Target, 2,4-dihydroxyhept-2-ene-1,7-dioic acid aldolase from Alphaproteobacteria (possibly a single domain): MSQTTAIVATKNASRYLQQLCKHFAHKVEVEFTRAEGTVTLPFGTCRLSADPEHLSMSGASEADNLPRLERFLENHLARFAFRENPTIEWQRSI

Starting binder, a nanobody numbered sequentially along its chain: DVQLVESGGGLVQPGGSLRLSCAASESIAGVLMMAWYRQGPGEQRELVAVILRSGTTYYADSVKGRFTISRDNAKNMVYLLMSNLRPEDTAVYYCNRVGFSPWGQGTQVTVSS

In silico complex, binder last:
Amino acid sequence: MSQTTAIVATKNASRYLQQLCKHFAHKVEVEFTRAEGTVTLPFGTCRLSADPEHLSMSGASEADNLPRLERFLENHLARFAFRENPTIEWQRSI
Amino acid sequence: DVQLVESGGGLVQPGGSLRLSCAASESIAGVLMMAWYRQGPGEQRELVAVILRSGTTYYADSVKGRFTISRDNAKNMVYLLMSNLRPEDTAVYYCNRVGFSPWGQGTQVTVSS
């Protein structure tokens, strides 16, 4: 299992977390609160964490699927954060 | 303070191709969404193409299959490859971060026989 993480500076972290998790709750396995979320996909698992100034997004999968998880999270965050257009930097670990 | 410099426009015949370039004065490597817009004579500026940091792209229906947006995050460049150009593509083209107010001068594209 390989892992990737991005920490996004935003004051809207909990709102984005909840919007993202609610969007997928009827399509895939999702559990979430205002501060934590887990989305289980066929190609990997995404975890979200929110505090007042940061949204943490992480994914775990086979190494070949990490770019796909990153694209999944970015594409869907873009829908809810279109106006803010935050910066994102992924850091991968083995 | 952030400046965006568009270039590569010009006069081209219908069916022709152009490649537009956009140079940013500050790093865009982490910017989630970069885009090209255009404004035709007497029209409002419209979104043409969006590219995410990951490389995922979205296009306006009027340009799908003819235009390709790309970005080089290391060089702070965004590009728009335009193929099979039509007279209705005539416009000033602008690049920008989605949702950002400051605009560059744009680059004029004129498609005429």
């Amino acid at each position: 299992m390989s892992q990737t993480t991005a920490i996004v500076a935003t004051k809207n972290a909990s709102r984005y977390l909840q919007q993202l998790c609610k969007h997928f709750a009827h399509k895939v396995e999702v559990e979430f609160t205002r501060a934590e979320g887990t989305v289980t996909l066929p190609f990997g698992t995404c975890r979200l964490s929110a505090d007042p100034e940061h949204l943490s997004m992480s994914g775990a999968s086979e190494a070949d699927n990490l770019p796909r998880l990153e694209r999944f999270l970015e594409n869907h965050l873009a829908r809810f954060a279109f106006r803010e257009n935050p910066t994102i930097e992924w850091q991968r670990s083995i | 303070d952030v400046q965006l410099v568009e270039s590569g426009g010009g006069l081209v015949q219908p069916g022709g191709s152009l490649r537009l370039s956009c140079a940013a004065s500050e790093s865009i490597a982490g910017v989630l969404m970069m885009a090209w817009y255009r404004q035709g004579p007497g029209e409002q500026r419209e979104l043409v193409a969006v590219i995410l940091r990951s490389g995922t792209t979205y296009y306006a229906d009027s340009v799908k299959g003819r235009f390709t947006i790309s970005r080089d995050n290391a060089k702070n460049m965004v590009y728009l490859l335009m193929s099979n150009l039509r007279p209705e593509d005539t416009a000033v083209y602008y690049c920008n971060r989605v949702g950002f107010s400051p605009w560059g001068q744009g680059t004029q594209v004129t498609v005429s026989s």

The site on the target comprised a helical stretch (Arg71, Glu74, Asn75, Leu77 and Ala78) and an adjoining loop region (Ala81 through Ile88, and Trp90). The nanobody initially met the helix mainly with CDR2, reached the loop with CDR3 and spanned both with CDR1. All structures and effects on binding described here were computed rather than measured.

In the first round, glutamine in place of binder Ser54 was computed to be unfavorable. This CDR2 serine had rested against target Arg71 and hydrogen-bonded through its backbone to Glu74. The variant could not be placed reliably, and its longer side chain may have lacked room beside the helix. The starting design remained the reference, the best design so far.

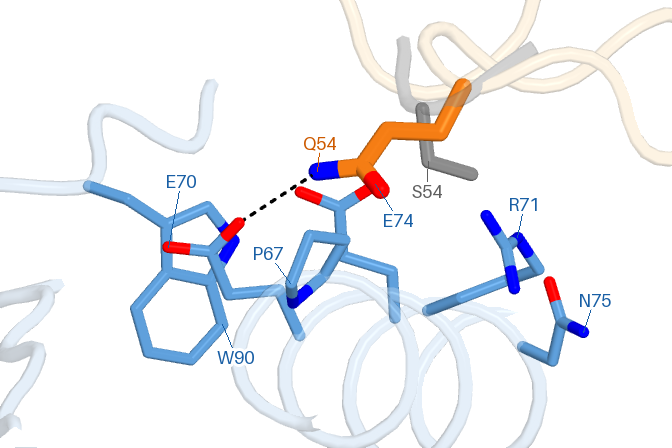
Glutamine in place of Ser54 near target Arg71, Glu74 and Asn75, with the old side chain gray, the new one orange and the target's residues blue. Throughout, dashed lines are the polar contacts of just the one model drawn; some don't hold up in repeat predictions, and the text doesn't count them.

With glutamine in place of Val31 in CDR1, predicted affinity rose. Valine had only grazed target Asn85 and Thr87, whereas glutamine hydrogen-bonded to both the backbone and the side chain of Asn85. A longer arm ending in an amide probably suited this polar part of the loop, and the variant became the reference.

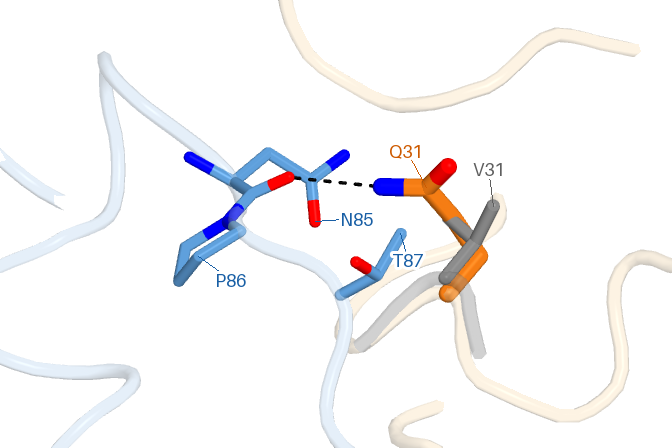
Glutamine in place of Val31, with target Asn85, Pro86 and Thr87.

Phenylalanine in place of the binder's Met33 was predicted to destabilize the complex severely. Methionine had lain against target Phe82 and Asn85, with a backbone hydrogen bond to the latter. No dependable model of the variant emerged to explain the loss, and methionine was retained.

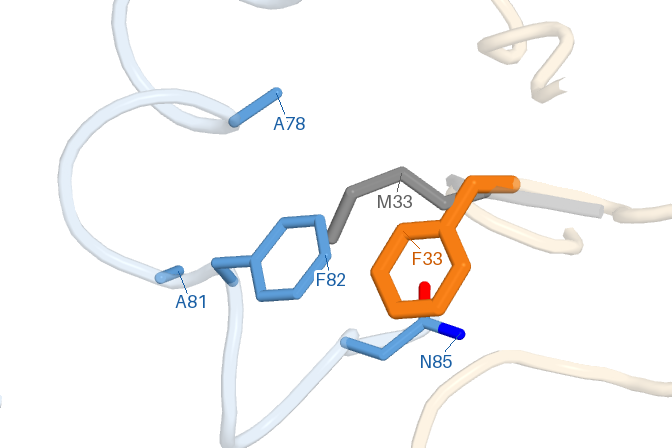
Phenylalanine in place of Met33, overlaid on the earlier design's pose, with target Ala78, Ala81, Phe82 and Asn85.

The next round combined methionine in place of Leu32 with lysine in place of Arg97, and the pair underperformed greatly in silico. Leu32 had bridged helix and loop, touching target Glu74, Ala78, Pro86 and Ile88 and forming a main-chain hydrogen bond with Pro86. Arg97, in CDR3, had merely brushed Asn85. The variant's position was uncertain, the two effects could not be separated, and neither substitution was kept.

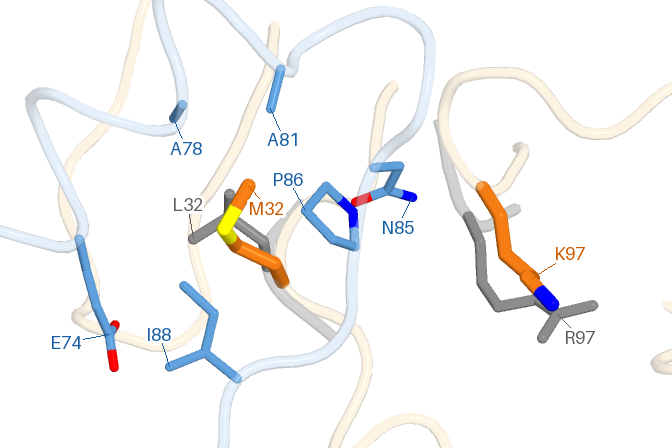
Methionine in place of Leu32 and lysine in place of Arg97, with target Glu74, Ala78, Asn85, Pro86 and Ile88.

Asparagine in place of Gly99 in CDR3 was superior by the score. Glycine had made no persistent contact, but asparagine hydrogen-bonded to the backbone of target Phe82 and Arg83, and the neighboring binder residue Phe100 came to rest against Asn85. The short amide appeared well suited to exposed peptide groups in the loop. This design became the reference.

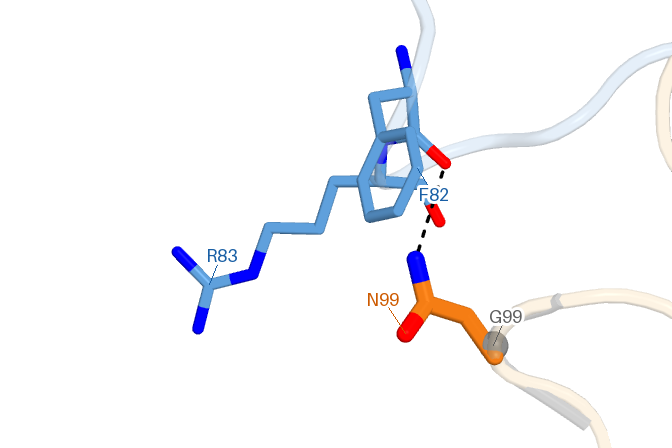
Asparagine in place of Gly99, with target Phe82 and Arg83.

Methionine in place of Leu32, together with phenylalanine in place of Met33, was computed to be highly unfavorable. The original CDR1 pair had covered a surface running from target Glu74 and Ala78 to Phe82, Asn85, Pro86 and Ile88. Both replacements preserved hydrophobic character, yet no credible binding arrangement was found, and the reference stood.

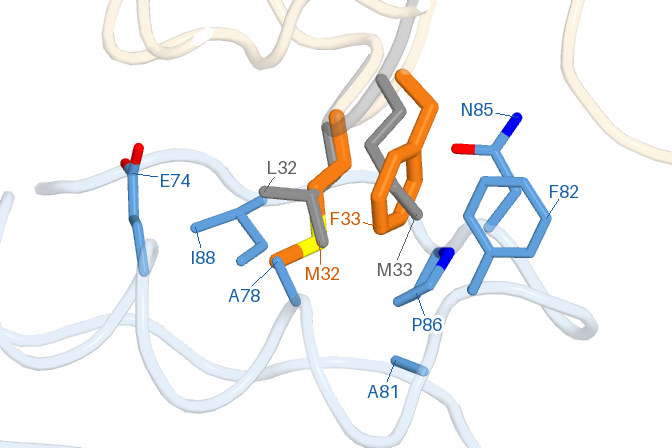
Methionine in place of Leu32 and phenylalanine in place of Met33, with target Glu74, Ala78, Phe82, Asn85, Pro86 and Ile88.

For leucine in place of Gln31 and phenylalanine in place of Leu32, predicted affinity fell steeply. Leucine could not reproduce glutamine's side-chain hydrogen bonds to target Asn85, and a rigid ring may have fitted poorly between Ala78, Pro86 and Ile88. Without a trustworthy structure, either explanation remained conjecture. Both substitutions were discarded.

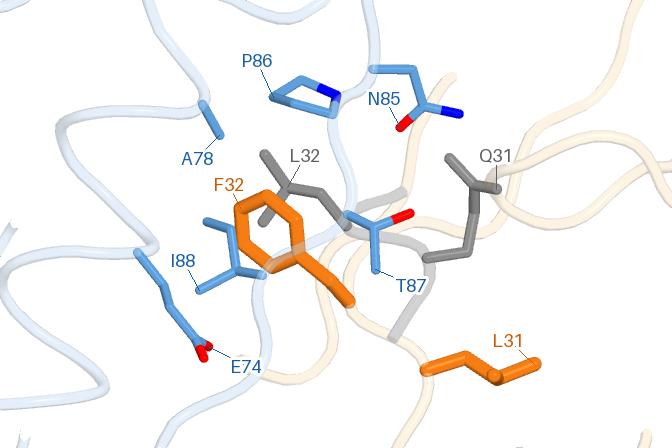
Leucine in place of Gln31 and phenylalanine in place of Leu32, with target Glu74, Ala78, Asn85, Pro86 and Ile88.

A variant with valine in place of Gln31 and serine in place of Arg53 was markedly inferior by the score. Valine only skimmed target Asn85, Pro86 and Thr87, giving up glutamine's hydrogen bonds. In CDR2, arginine's salt bridge and packing with Glu74 gave way to a serine hydrogen bond. Binder Ser54 gained a bond to Glu74 but lost one it had formed with Asn75, and Phe100 left Asn85. Weaker polar anchoring at both helix and loop was a plausible cause, and the reference was unchanged.

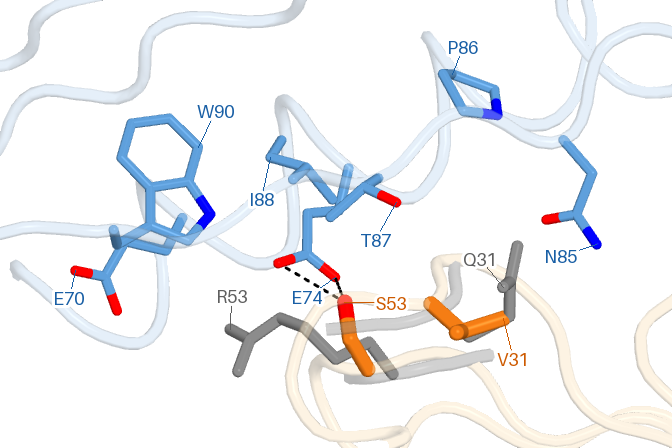
Valine in place of Gln31 and serine in place of Arg53, with target Glu74, Asn85, Pro86 and Thr87.

On its own, methionine in place of Leu32 was predicted to destabilize the complex strongly. Leucine's contacts with target Glu74, Ala78, Pro86 and Ile88 had no reliable counterpart, because the variant could not be positioned with any certainty. The contacts thus offered no explanation, and leucine stayed.

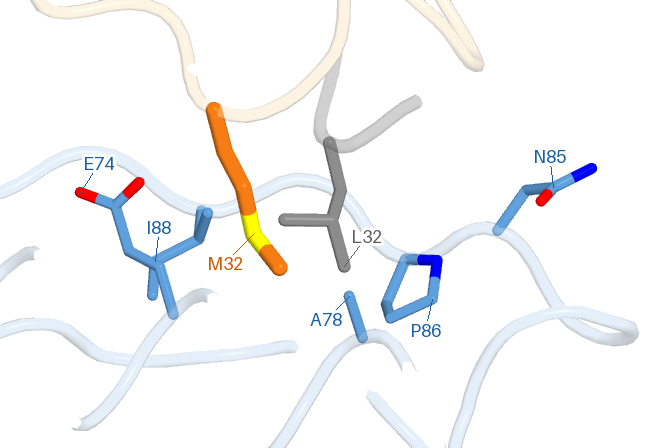
Methionine in place of Leu32, with target Glu74, Ala78, Pro86 and Ile88.

Methionine in place of Leu32, paired with threonine in place of Ser54, outperformed the reference in silico. Methionine kept all of leucine's contacts and also reached target Leu77. Threonine retained serine's contact with Arg71 and its hydrogen bond to Asn75, and it lay against Glu74 and Asn75, although the backbone bond to Glu74 was gone. Since methionine alone had fared badly, threonine's added methyl group may have seated CDR2 in a way that accommodated it. Threonine was not tested alone, and both were carried forward.

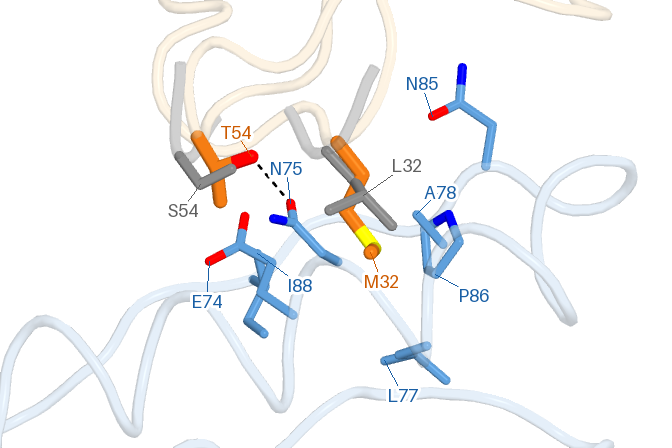
Methionine in place of Leu32 and threonine in place of Ser54, with target Glu74, Asn75, Leu77, Ala78, Pro86 and Ile88.

Phenylalanine in place of Met33, accompanied by lysine in place of Tyr58, was predicted to stabilize the complex. The ring preserved methionine's interactions with target Phe82 and Asn85 and extended over Ala78 and Ala81, whose small side chains presumably left it room. Neither residue at CDR2 position 58 engaged the target consistently. Elsewhere, binder Met32 lost contact with Glu74, Leu52 with Asn75, and Arg53 with Ile88. Phenylalanine had been unfavorable in earlier designs, so its fit apparently depended on Lys58 or on substitutions adopted since. The pair entered the reference, with neither credited individually.

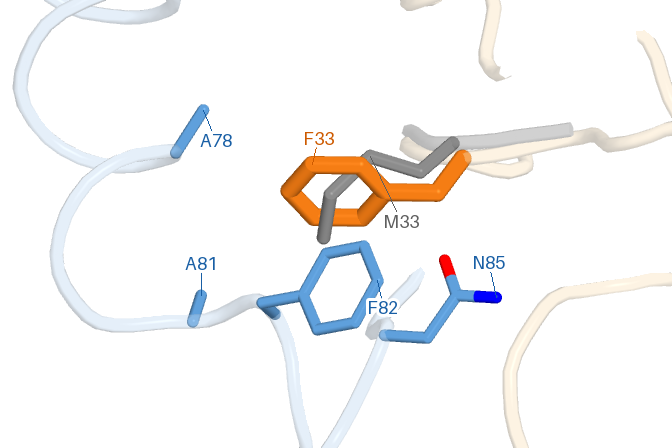
Phenylalanine in place of Met33, with target Ala78, Ala81, Phe82 and Asn85.

Predicted affinity fell with glycine in place of Thr54. Threonine's packing against target Arg71, Glu74 and Asn75 and its hydrogen bond to Asn75 were exchanged for a backbone bond to Glu74. Binder Arg53 regained contact with Ile88, while Asn99 no longer lay against Arg83. Taken with the glutamine result, this suggested that the position suited a small hydroxyl-bearing side chain, and threonine was kept.

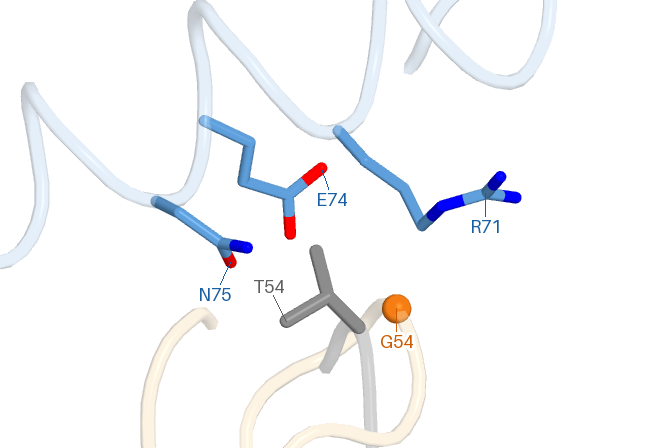
Glycine in place of Thr54, with target Arg71, Glu74 and Asn75.

Glutamate in place of Met32 was computed to be very unfavorable and was not adopted. Methionine had occupied a nonpolar patch formed by target Leu77, Ala78, Pro86 and Ile88. The variant yielded no convincing structure, but burying a carboxylate there, near the like charge of Glu74, would be expected to be costly.

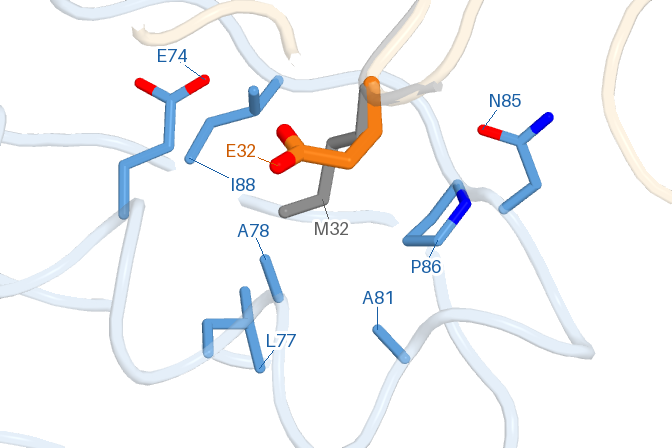
Glutamate in place of Met32, overlaid on the earlier design's pose, with target Glu74, Leu77, Ala78, Pro86 and Ile88.

Leucine in place of Val98 in CDR3 underperformed by a wide margin in silico. Valine had sat against target Phe82 while its backbone hydrogen-bonded to Asn85. The variant's placement was unresolved, although a longer side chain could have disturbed that close approach to the loop. Valine remained.

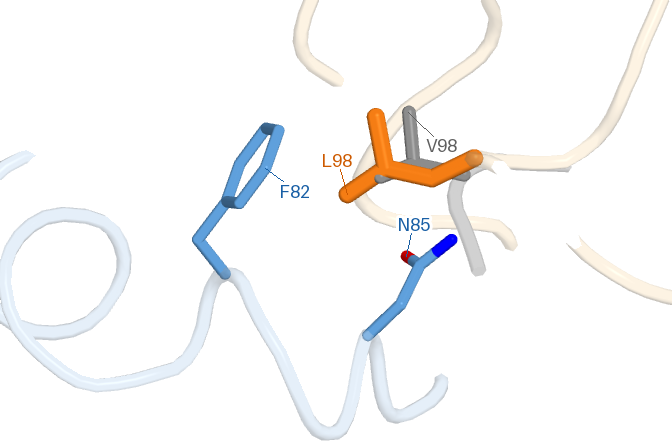
Leucine in place of Val98, overlaid on the earlier design's pose, with target Phe82 and Asn85.

Valine in place of Leu52, combined with leucine in place of Val98, was far inferior by the score. In CDR2, leucine had rested on target Ala78, whereas the shorter valine scarcely reached Ala78 or Asn75. Leu98 still touched Phe82 but lacked the backbone bond to Asn85, and binder Asn99 lost its hold on Phe82 and Arg83. New interactions of binder Arg97 with Asn85 and Arg53 with Ile88 evidently did not compensate. The pattern was consistent with leucine displacing CDR3, though the shortening at position 52 may also have contributed. Neither was retained.

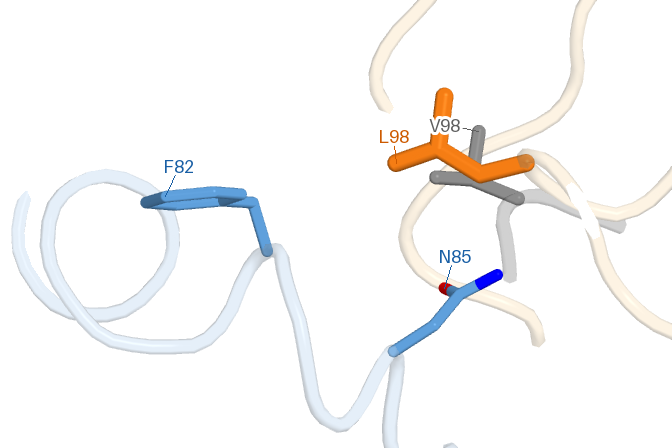
Leucine in place of Val98, with target Phe82 and Asn85.

Serine in place of Gly30 and tryptophan in place of Phe33 were together predicted to destabilize the complex substantially. Gly30, in CDR1, had formed a main-chain hydrogen bond with target Ile88, and Phe33 had covered Ala78, Ala81, Phe82 and Asn85. Added bulk at either position might have interfered, but the modelled arrangement was too doubtful to tell, and the reference was kept.

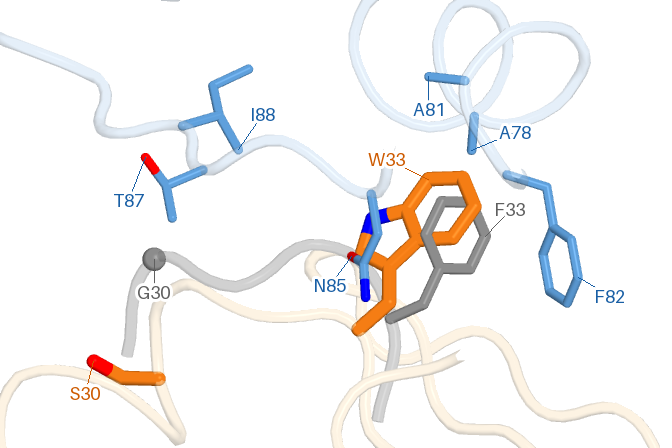
Serine in place of Gly30 and tryptophan in place of Phe33, overlaid on the earlier design's pose, with target Ala78, Ala81, Phe82, Asn85 and Ile88.

With phenylalanine in place of Gly30 and methionine in place of Val98, predicted affinity fell sharply. Both original residues had approached the target loop closely enough for backbone hydrogen bonds, Gly30 to Ile88 and Val98 to Asn85. Larger side chains may have prevented this, although no secure model was available to show it. Both substitutions were rejected.

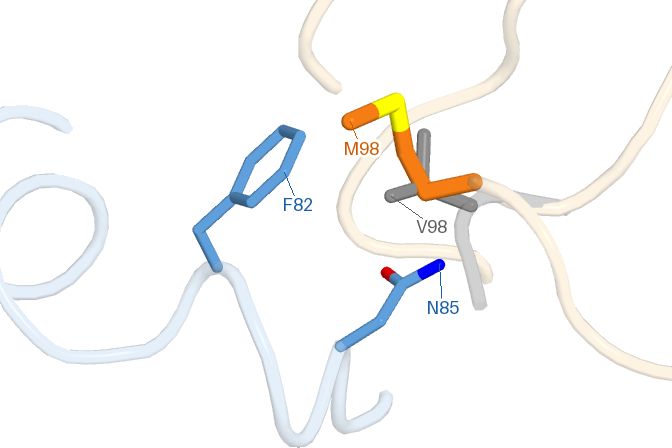
Methionine in place of Val98, overlaid on the earlier design's pose, with target Phe82 and Asn85.

The best design overall was the reference established in the eleventh round, which carried the substituted residues Gln31, Met32, Phe33, Thr54, Lys58 and Asn99. Its interface was modelled with confidence, and it greatly outperformed the starting nanobody in silico.

Final sequence: DVQLVESGGGLVQPGGSLRLSCAASESIAGQMFMAWYRQGPGEQRELVAVILRTGTTKYADSVKGRFTISRDNAKNMVYLLMSNLRPEDTAVYYCNRVNFSPWGQGTQVTVSS

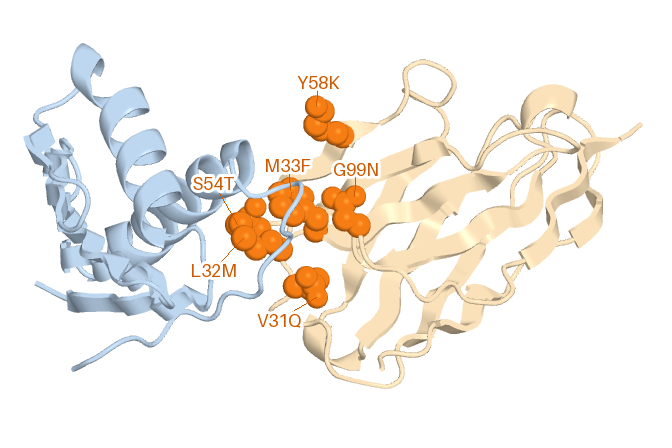
The whole final complex, with the target pale blue, the binder pale orange and the side chains that differ from the start shown as orange spheres.

Overall, the predictions favored a hydrophobic center flanked by polar anchors. At the center, binder Met32 covered target Leu77, Ala78, Pro86 and Ile88, and Phe33 covered Ala78, Ala81 and Phe82, supported by Leu52 against Ala78 and by Val50 and Val98 against Phe82. Met32 was favorable only alongside Thr54, and Phe33 only in a design that also held both of these and Lys58, so they were best treated as a set. Along the target loop, the models favored amides at binder positions 31 and 99, bonding to Asn85 and to the backbone of Phe82 and Arg83, together with backbone hydrogen bonds from positions 30, 32, 33 and 98. On the helix, they favored Arg53 opposite Glu74 and a small hydroxyl-bearing residue at position 54 beside Asn75. They argued against a negative charge at position 32, glycine or glutamine at 54, a nonpolar residue at 31, and enlargement of Val98. Enlarging Gly30, placing phenylalanine at 32 or tryptophan at 33, and shortening Leu52 or Arg53 also appeared unfavorable, although these were tested only in combination with other substitutions.